A nanobody against a TonB C-terminal domain: side chains at the interface

The target is a TonB C-terminal domain-containing protein from Flavobacterium, and the sequence used here may be one domain of it. Proteins of the TonB family typically pass energy from the inner membrane to transporters in the outer membrane.

Target sequence: MKKLIALLLLFYATGAFSQSVATDVDNTIYDISVLDVKPSFSEGQEKLNFYINENGFAAQPKEKRNAKCFALFVVEKDGSLTDIKILGKSKVDARKSEGLIAMLQSLPKWNPGKRNGQQVRVLYVLPLGN

The site combines strands and loops. The strands offer a greasy surface made of Phe70, Leu72, Val74, Leu87, Leu123 and Val125, with Lys85 among them. The loops around it bring Ile29, Tyr30, Asp31 and Ile32, as well as charged residues such as Arg65, Lys68 and Asp83. A binder therefore meets a hydrophobic patch with a mostly positive rim and a few acidic spots.

The binder is a nanobody, numbered sequentially along the chain shown rather than by an antibody scheme.

Starting nanobody: EVQLVESGGGLVQTGGSLRLSCTASGSISRFIFMGWYRQVPGTQYELVAGILPHDIIFYEDSVKGRFTISRDNAKNTLYLQMNSLKPEDTGMYYCAGISKRTMKQSWGQGTQVTVSS

Co-folded model of the target and the binder:
């Protein structure tokens, strides 16, 4: 009887606190222009470019208007990548796109973006060449 | 739930012009990406032109200098001005947008563009 009451009180209290705190965390996906800290690949841009090149894409075209396709994804609060989409011309076939998505998902977690001192979800646009 | 409706397709002679319109049932400012796709029979969909965040505009190589994508947020409308049309521009043209809130892509019903010799 006493152990059951203690378990119910613990469950009730933790549920209430968790729900209260969770309402402060919006699922908003922020634009990179409004951040205090931009998201970045944890091993640095040169290493990211290397992985992109290994998957048959040209990383960081010389100019944005030279991009042949784009990867769009969300950098989550924990640095994981979600909702990865490849947009662009038929030079990027379905299997090549799947390979790039799988590679991006296999990377070490990114450094998340921050806004007002808080880790936030951020839209990332990755232009790709060739 | 935002719906996209294309208009402005039709039959035109080589060298002619068409302007496609895509009207949204809600604000287009919610889209992080809006663009025009086309499908030539027997091929996959290809992105013809797109507007990405930070005013990045994409054009497929074969349409650069001939097509102009634009949008009017007040009218919730995306446009594709197509000049100097060629027979290879023939296809079904679709408006699409990726919602920032859901990251899901919405598609219009398509509008046929046919360019005769």
């Amino acid at each position: 009887m006493k152990k059951l009451i203690a378990l119910l009180l613990l469950f009730y209290a933790t549920g209430a606190f968790s729900q209260s705190v969770a309402t402060d965390v919006d699922n908003t996906i922020y634009d990179i222009s409004v951040l205090d800290v931009k998201p970045s690949f944890s091993e640095g841009q040169e290493k990211l470019n290397f992985y992109i090149n290994e998957n048959g894409f040209a990383a960081q075209p010389k100019e944005k208007r030279n991009a042949k396709c784009f990867a769009l994804f969300v950098v989550e609060k924990d640095g994981s990548l979600t909702d990865i989409k490849i947009l662009g011309k038929s030079k990027v076939d379905a299997r090549k796109s799947e390979g790039l998505i799988a590679m991006l998902q296999s990377l070490p977690k990114w450094n998340p973006g921050k806004r007002n001192g808080q880790q936030v979800r951020v839209l990332y646009v990755l232009p790709l060449g060739n | 739930e935002v719906q996209l409706v294309e208009s402005g397709g039709g039959l035109v002679q080589t060298g002619g012009s068409l302007r496609l319109s895509c009207t949204a049932s809600g604000s287009i400012s919610r889209f992080i990406f809006m663009g025009w796709y086309r499908q030539v029979p027997g091929t996959q969909y290809e992105l013809v032109a797109g507007i990405l965040p930070h005013d990045i505009i994409f054009y497929e190589d074969s349409v650069k200098g001939r097509f102009t994508i634009s949008r009017d947020n007040a009218k919730n409308t995306l446009y594709l001005q197509m000049n100097s049309l060629k027979p290879e521009d023939t296809g079904m043209y679709y408006c699409a947008g990726i919602s920032k809130r859901t990251m899901k892509q919405s598609w219009g019903q398509g509008t046929q563009v046919t360019v005769s010799s």

In the starting model, all three binding loops (CDRs) reached the target. Ile32 and Phe33 in CDR1 and Leu52 and Phe58 in CDR2 covered the strands, while Lys100 and Met103 in CDR3 reached toward Ile29. Every structure and every binding outcome below was computed by a model, not measured, and whether any of these designs really binds is unknown. Each variant is compared with the template, the best design up to that point.

The first variant carried I32L in CDR1 and F58Y in CDR2. In the template, Ile32 lay against the target's Leu72 and Leu123, and Phe58 against its Lys68 and Phe70. The pair was strongly disfavored by the calculation, and the template stayed as it was. Leu32 and Tyr58 kept the same neighbors as the residues they replaced. The visible loss was elsewhere, where the binder's Lys100 let go of the target's Ile29. The contacts at the edited positions do not explain so large a drop.

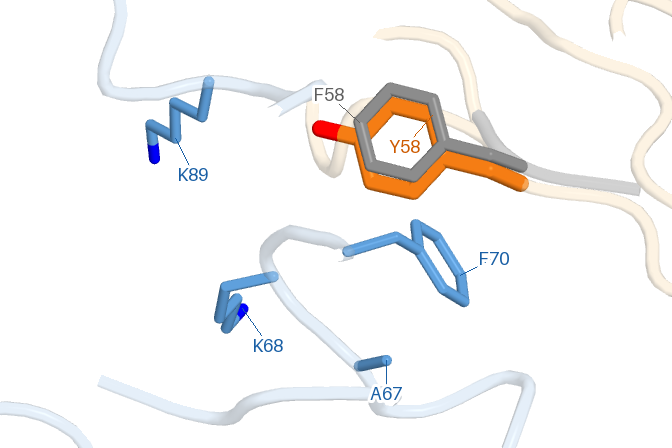
Close-up of F58Y, with the old side chain gray, the new one orange and the target's Ala67, Lys68, Phe70 and Lys89 blue. Here and below, any dashes link polar atoms that lie close in one sampled model; the text follows the consensus of the predictions, so the two can differ.

The next variant paired I32L with M103F. Ile32 had the contacts just described. Met103, in CDR3, sat among the target's Ile29, Val74, Asp83 and Leu123, and its backbone hydrogen-bonded to Lys85. Computed binding went down by a large margin, so the template was kept. The model did not settle on a trustworthy placement for this variant, so no new contacts can be read. A stiff aromatic ring may suit this crowded spot less well than a flexible methionine, but the pair does not isolate that.

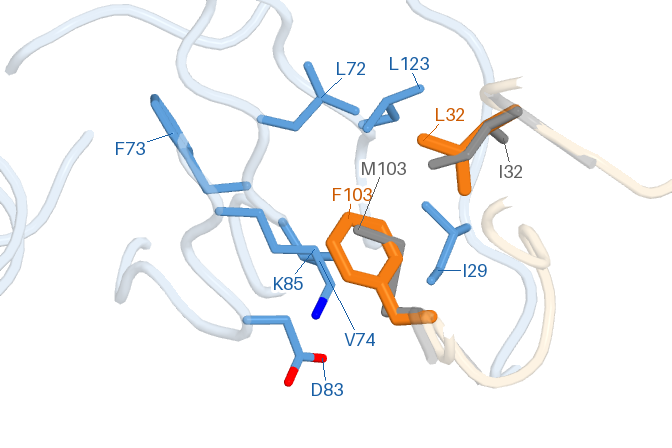
Close-up of M103F and I32L, with the target's Ile29, Leu72, Phe73, Val74, Asp83, Lys85 and Leu123.

Then came I56V and F58Q, both in CDR2. Ile56 touched the target's Lys64 and Phe70, and Phe58 its Lys68 and Phe70. This variant was computed to be very unfavorable and was not carried forward. Here too the modelled placement was unreliable, and the new contacts are unknown. Both edits trimmed hydrophobic surface facing Phe70, and glutamine put a polar group there, which probably did not help.

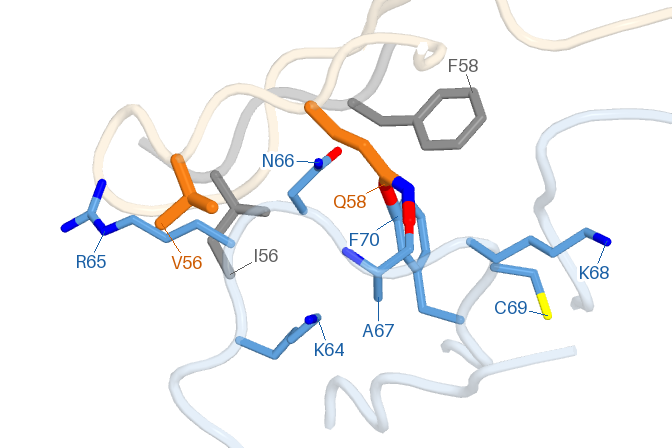
Close-up of F58Q and I56V, with the target's Lys64, Arg65, Asn66, Ala67, Lys68, Cys69 and Phe70.

A further variant held L52I in CDR2 and R101F in CDR3. Leu52 rested on the target's Phe70, while Arg101 only grazed Ile29. The calculation disfavored the pair, and the template did not change. Ile52 kept Phe70 and added Val125, but Phe101 found no lasting contact. Meanwhile the binder's Pro53 lost Val125, and Lys100 lost both its hydrogen bond to the backbone of Ile29 and its packing there. Those losses probably outweighed the one gain.

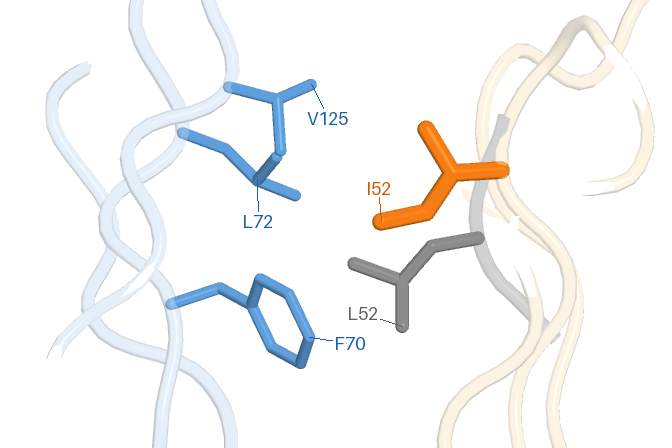
Close-up of L52I, with the target's Phe70, Leu72 and Val125.

The following variant combined F58M with K100R. Phe58 lay on the target's Lys68 and Phe70. Lys100 hydrogen-bonded to the backbone of Ile29 and packed against Ile29 and Tyr30. Computed binding went up by a large margin, and this variant became the new template. Met58 kept Phe70 but not Lys68. Arg100 preserved the hydrogen bond and the packing on Ile29, though not on Tyr30, and Pro53 lost Val125. Contacts became fewer, so they do not account for the gain, and the two edits cannot be separated. What can be said is that each edit conserved character, hydrophobic at 58 and positive at 100.

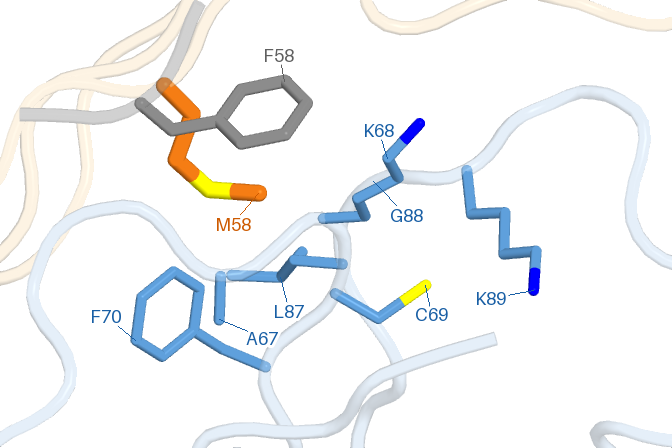
Close-up of F58M, with the target's Ala67, Lys68, Cys69, Phe70, Leu87, Gly88 and Lys89.

On this new template, F33W in CDR1 was joined to P53T in CDR2. Phe33 sat on the target's Leu87, and Pro53 brushed Asp31 and Leu123. The combination was strongly disfavored by the calculation, leaving the template in place. Trp33 still covered Leu87, while Thr53 held nothing steadily. Met58 gained Gly88, but three polar links to the target disappeared: His54 to Asp31, Asp61 to Lys68, and Arg100 to the backbone of Ile29. Their combined loss is a likely part of the cost.

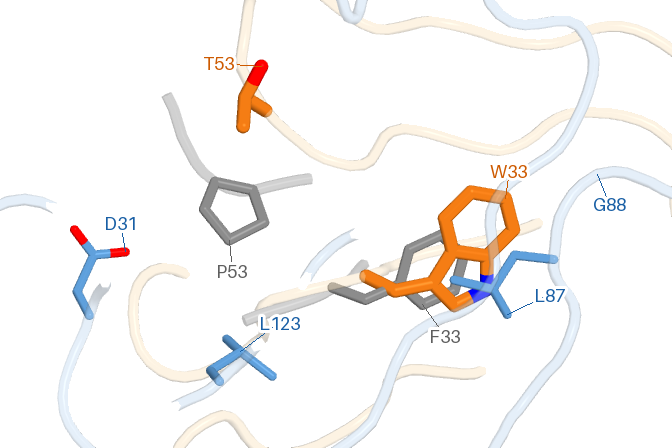
Close-up of F33W and P53T, with the target's Asp31, Leu87, Gly88 and Leu123.

Another variant at position 53 carried P53E together with I57L. Pro53 had only its light touch on the target's Asp31 and Leu123, and Ile57 skimmed Arg65. Computed binding stayed about where it was, and the template was retained. Glu53 formed a salt bridge with the target's Lys64, and Leu57 made no lasting contact. Met58 gained Gly88 and Met103 gained Phe73, whereas Leu47 lost Gly88, His54 lost Asp31 and Asp61 lost Lys68. The new charge pair was probably offset by the polar links that went.

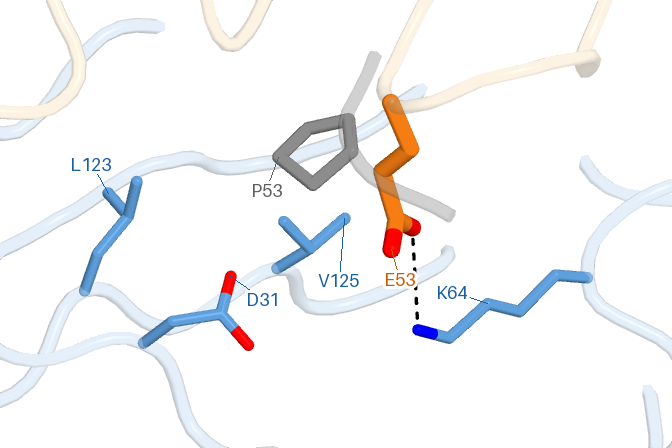
Close-up of P53E, with the target's Asp31, Lys64, Leu123 and Val125.

L52F and M58L came next, two hydrophobic exchanges in CDR2. Both Leu52 and Met58 rested on the target's Phe70. Together the edits were computed to be very unfavorable, and the template held. Phe52 spread over Phe70, Leu87 and Gly88, but Leu58 left Phe70 and only skirted Ala67, Lys68 and Lys89. The whole nanobody shifted on the target. Pro53 gained Phe70 and Val125 and His54 gained Lys64, while the links from His54 to Asp31, Asp61 to Lys68 and Leu47 to Gly88 were lost. The larger ring at 52 may have helped force the shift.

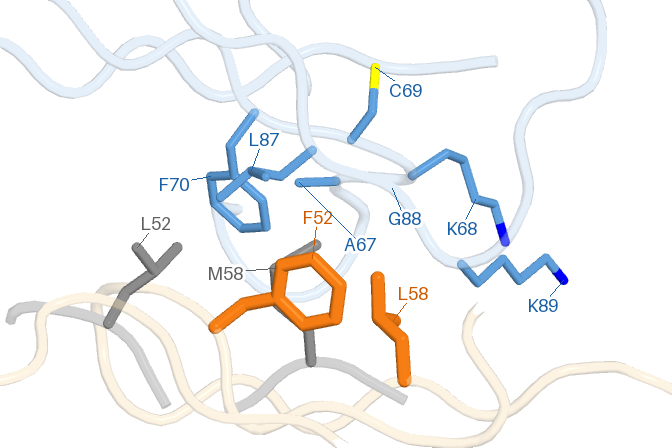
Close-up of L52F and M58L, with the target's Ala67, Lys68, Cys69, Phe70, Leu87, Gly88 and Lys89.

The variant after that held I32V in CDR1 and H54Y in CDR2. Ile32 touched the target's Leu72 and Leu123. The side chain of His54 hydrogen-bonded to Asp31, and its backbone to Arg65. This pair was favored by the calculation and became the template. Val32 kept Leu123 alone. Tyr54 packed against Asp31, Ile32 and Val125, its side chain hydrogen-bonded to the backbones of Ile32 and Leu123, and the backbone link to Arg65 remained. Neighboring Pro53 now lay on Leu72, Leu123 and Val125. Tyrosine joins an aromatic ring to a polar hydroxyl, which plausibly suits a spot with both greasy and polar partners.

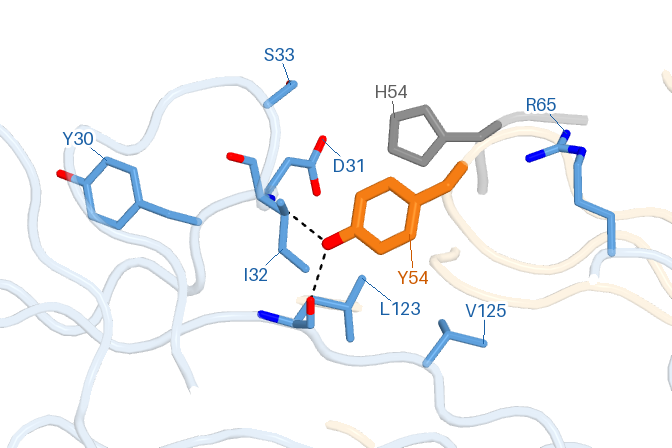
Close-up of H54Y, with the target's Tyr30, Asp31, Ile32, Ser33, Arg65, Leu123 and Val125.

Y54L was then tried with T102S. Tyr54 had the rich set of contacts just listed, and Thr102 in CDR3 merely grazed the target's Asp83. Computed binding went down, and the template was unchanged. Leu54 retained only the backbone hydrogen bond to Arg65, Ser102 touched nothing steadily, and Leu47 lost Leu87. Leucine has neither the ring nor the hydroxyl of tyrosine, a likely reason for the lost contacts at 54.

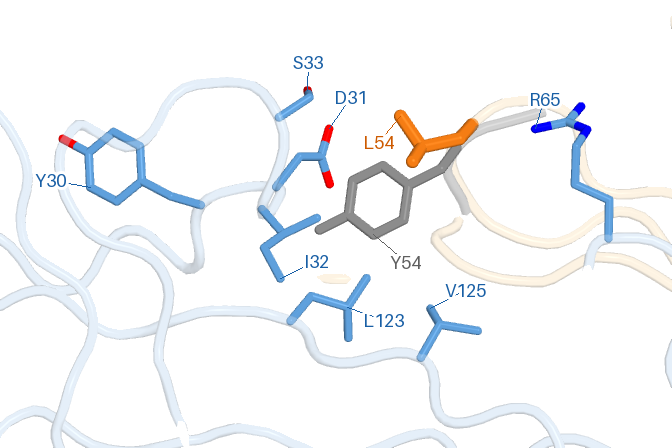
Close-up of Y54L, with the target's Tyr30, Asp31, Ile32, Ser33, Arg65, Leu123 and Val125.

Two tryptophans followed, M58W and M103W. Met58 rested on the target's Phe70 and Gly88. Met103 was surrounded by Ile29, Leu72, Val74, Asp83 and Leu123, with its backbone bonded to Lys85. The calculation disfavored the change, so the template stood. Yet Trp58 kept Phe70 and hydrogen-bonded to the backbone of Ala67, and Trp103 kept all its old partners, added packing on Phe73 and Lys85, and hydrogen-bonded to the backbone of Asp83. Ile56 also gained Lys64 and Val125. On the other side, Tyr54 and Asp55 lost their backbone bonds to Arg65, and Leu47 lost Leu87. Perhaps the bulky rings disturbed those neighbors; more contact did not mean better computed binding.

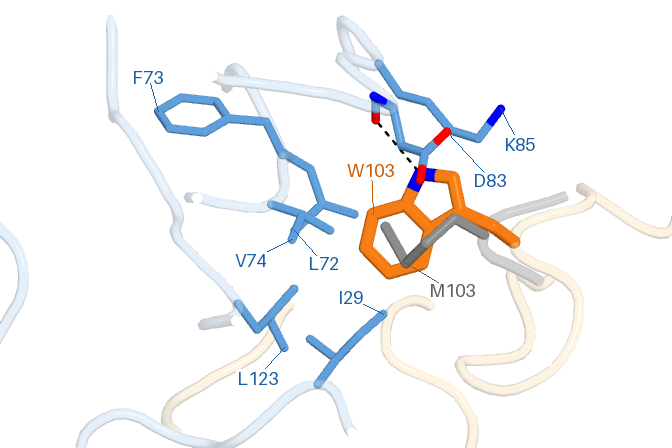
Close-up of M103W, with the target's Ile29, Leu72, Phe73, Val74, Asp83, Lys85 and Leu123.

In Y54F with T102V, tyrosine lost only its hydroxyl. Tyr54 still had its packing and hydrogen bonds in the template, and Thr102 its faint touch on the target's Asp83. The pair was computed to be very unfavorable and was set aside. Phe54 stayed on Ile32 and Val125 but lost Asp31 and every hydrogen bond, and Val102 had no steady partner. Asp55 also lost Arg65, Glu46 lost Ser90 and Leu47 lost Leu87. Phenylalanine cannot replace the hydroxyl's hydrogen bonds, which probably contributed.

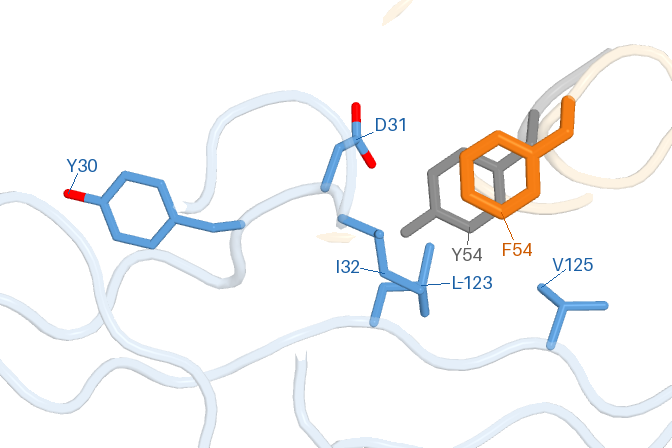
Close-up of Y54F, with the target's Tyr30, Asp31, Ile32, Leu123 and Val125.

Y54H, paired with T102R, returned histidine to position 54. The template's Tyr54 and Thr102 had the contacts already given. Computed binding dropped by a large margin, and the template remained. His54 recovered a hydrogen bond to the target's Asp31 but none of the tyrosine's contacts, and Arg102 reached nothing steadily. Pro53 lost Leu72 and Leu123, and Asp55 lost Arg65, while Ile56 gained Lys64. One polar link probably could not replace the tyrosine's mixed contacts.

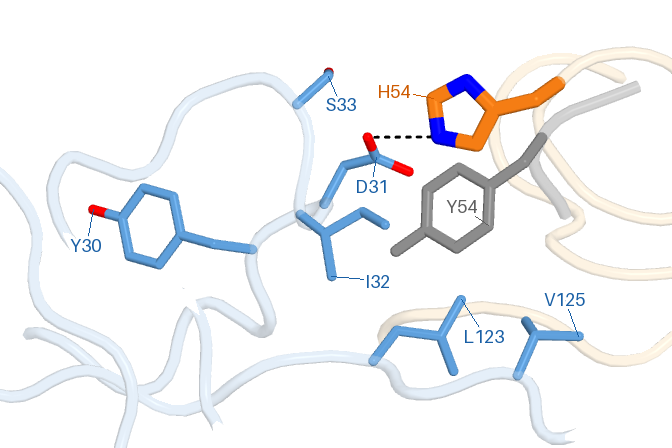
Close-up of Y54H, with the target's Tyr30, Asp31, Ile32, Ser33, Leu123 and Val125.

With Y54G and R101S, position 54 lost its side chain entirely. Tyr54 was as before, and Arg101 had no steady contact with the target. The calculation disfavored this variant, and the template was kept. Neither Gly54 nor Ser101 held the target. Asp55 lost its backbone bond to Arg65, and Ile98 lost Lys85. Glycine offers nothing to fill the space or bond with, a plausible source of the loss.

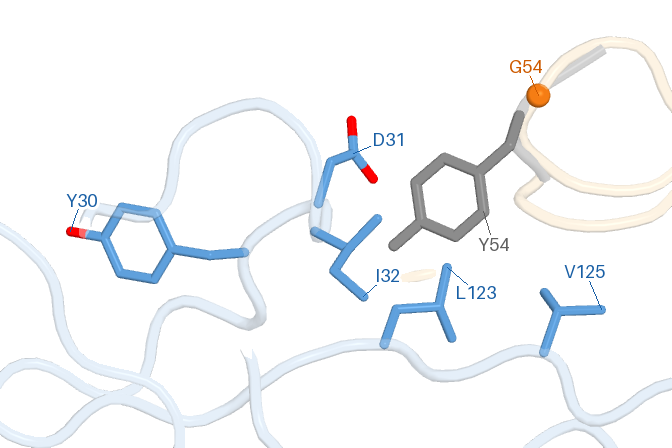
Close-up of Y54G, with the target's Tyr30, Asp31, Ile32, Leu123 and Val125.

Attention moves to F33Y in CDR1 and I98R in CDR3. Phe33 covered the target's Leu87, and Ile98 packed against Lys85. The pair was strongly disfavored by the calculation and not adopted. Tyr33 kept Leu87. Arg98 hydrogen-bonded to the backbone of Asp83 and still lay along Lys85, which placed two positive charges close together. Tyr54 and Asp55 lost their backbone bonds to Arg65, and Met103 lost Leu72. Repulsion between Arg98 and Lys85 is a reasonable suspect.

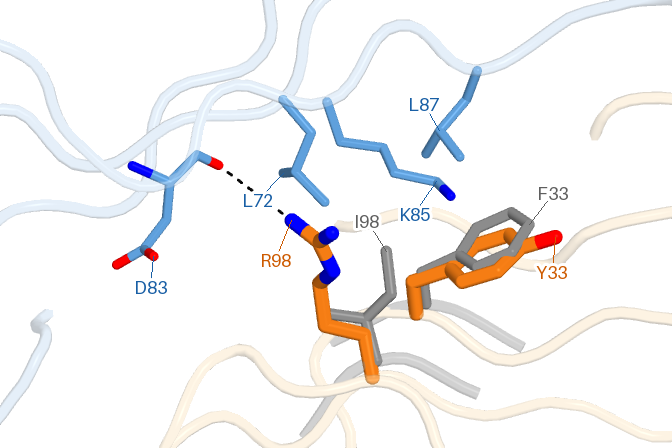
Close-up of I98R and F33Y, with the target's Leu72, Asp83, Lys85 and Leu87.

V32T was combined with R100Y. Val32 touched the target's Leu123. Arg100 hydrogen-bonded to the backbone of Ile29, packed on that residue and formed a salt bridge with Asp31. Computed binding went down by a large margin, so the template did not move. Thr32 still met Leu123, and Tyr100 packed on Ile29 and Leu123, but the salt bridge and the hydrogen bond were gone. The backbone bonds of Tyr54 and Asp55 to Arg65 were lost as well. Tyrosine lacks the positive charge that paired with Asp31, which likely mattered.

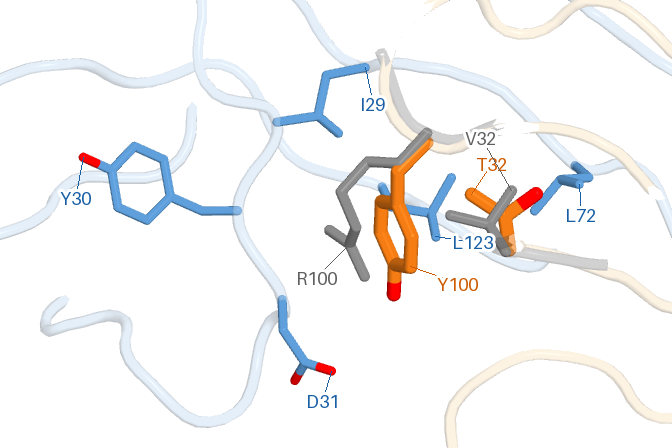
Close-up of R100Y and V32T, with the target's Ile29, Tyr30, Asp31, Leu72 and Leu123.

D55A was joined to I98F. Asp55 in CDR2 used its backbone to hydrogen-bond to the target's Arg65, and Ile98 rested on Lys85. This variant was computed to be very unfavorable, and the template stayed. Ala55 made no steady contact, while Phe98 kept Lys85 and added Leu72. Ile56 gained Lys64, but Glu46 lost Ser90, Tyr54 lost its backbone bond to Arg65, and Met103 lost its own to Lys85. Removing the acidic group near Arg65 may have hurt, though the larger ring at 98 could equally be involved.

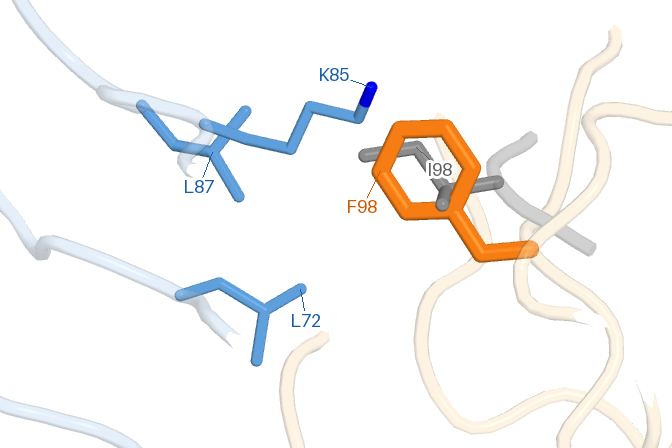
Close-up of I98F, with the target's Leu72, Lys85 and Leu87.

The overall best design is therefore the template that arose from I32V and H54Y on top of F58M and K100R. Its computed binding is far better than that of the starting nanobody, and the model is confident of its placement.

Final nanobody: EVQLVESGGGLVQTGGSLRLSCTASGSISRFVFMGWYRQVPGTQYELVAGILPYDIIMYEDSVKGRFTISRDNAKNTLYLQMNSLKPEDTGMYYCAGISRRTMKQSWGQGTQVTVSS

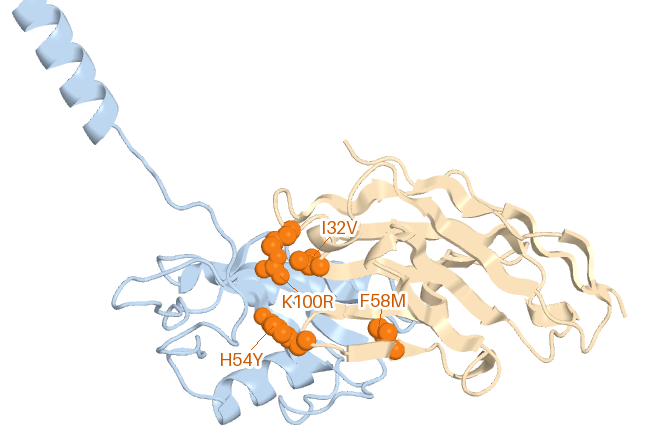
The whole final complex, with the target pale blue, the binder pale orange and the side chains that differ from the start shown as orange spheres.

Taken together, the predictions favor a binder that covers the target's greasy strands and places polar groups precisely at the edge. Position 54 was the most thoroughly tested: tyrosine, touching Asp31, Ile32, Leu123 and Val125, was preferred over leucine, phenylalanine, histidine and glycine, although each came with a second edit. At 100 the predictions favor a positive side chain, with arginine serving Ile29 and Asp31. At 58 they favor methionine against Phe70, since tyrosine, glutamine, leucine and tryptophan all appeared in disfavored pairs. Met103 likewise looks better left alone than exchanged for phenylalanine or tryptophan. Small hydrophobic residues suit 32, next to Leu123, and 98, beside Lys85, while phenylalanine at 33 and leucine at 52 were not improved upon in the pairs tried. Position 53 seems more tolerant, as glutamate there, paired with I57L, left computed binding about level.

What the predictions advise against is a positive charge beside Lys85, extra bulk in spots already filled, and changes that cost the backbone bonds to Arg65. Because edits came in pairs, these remain leanings for single positions, and counting contacts alone would have misjudged several variants.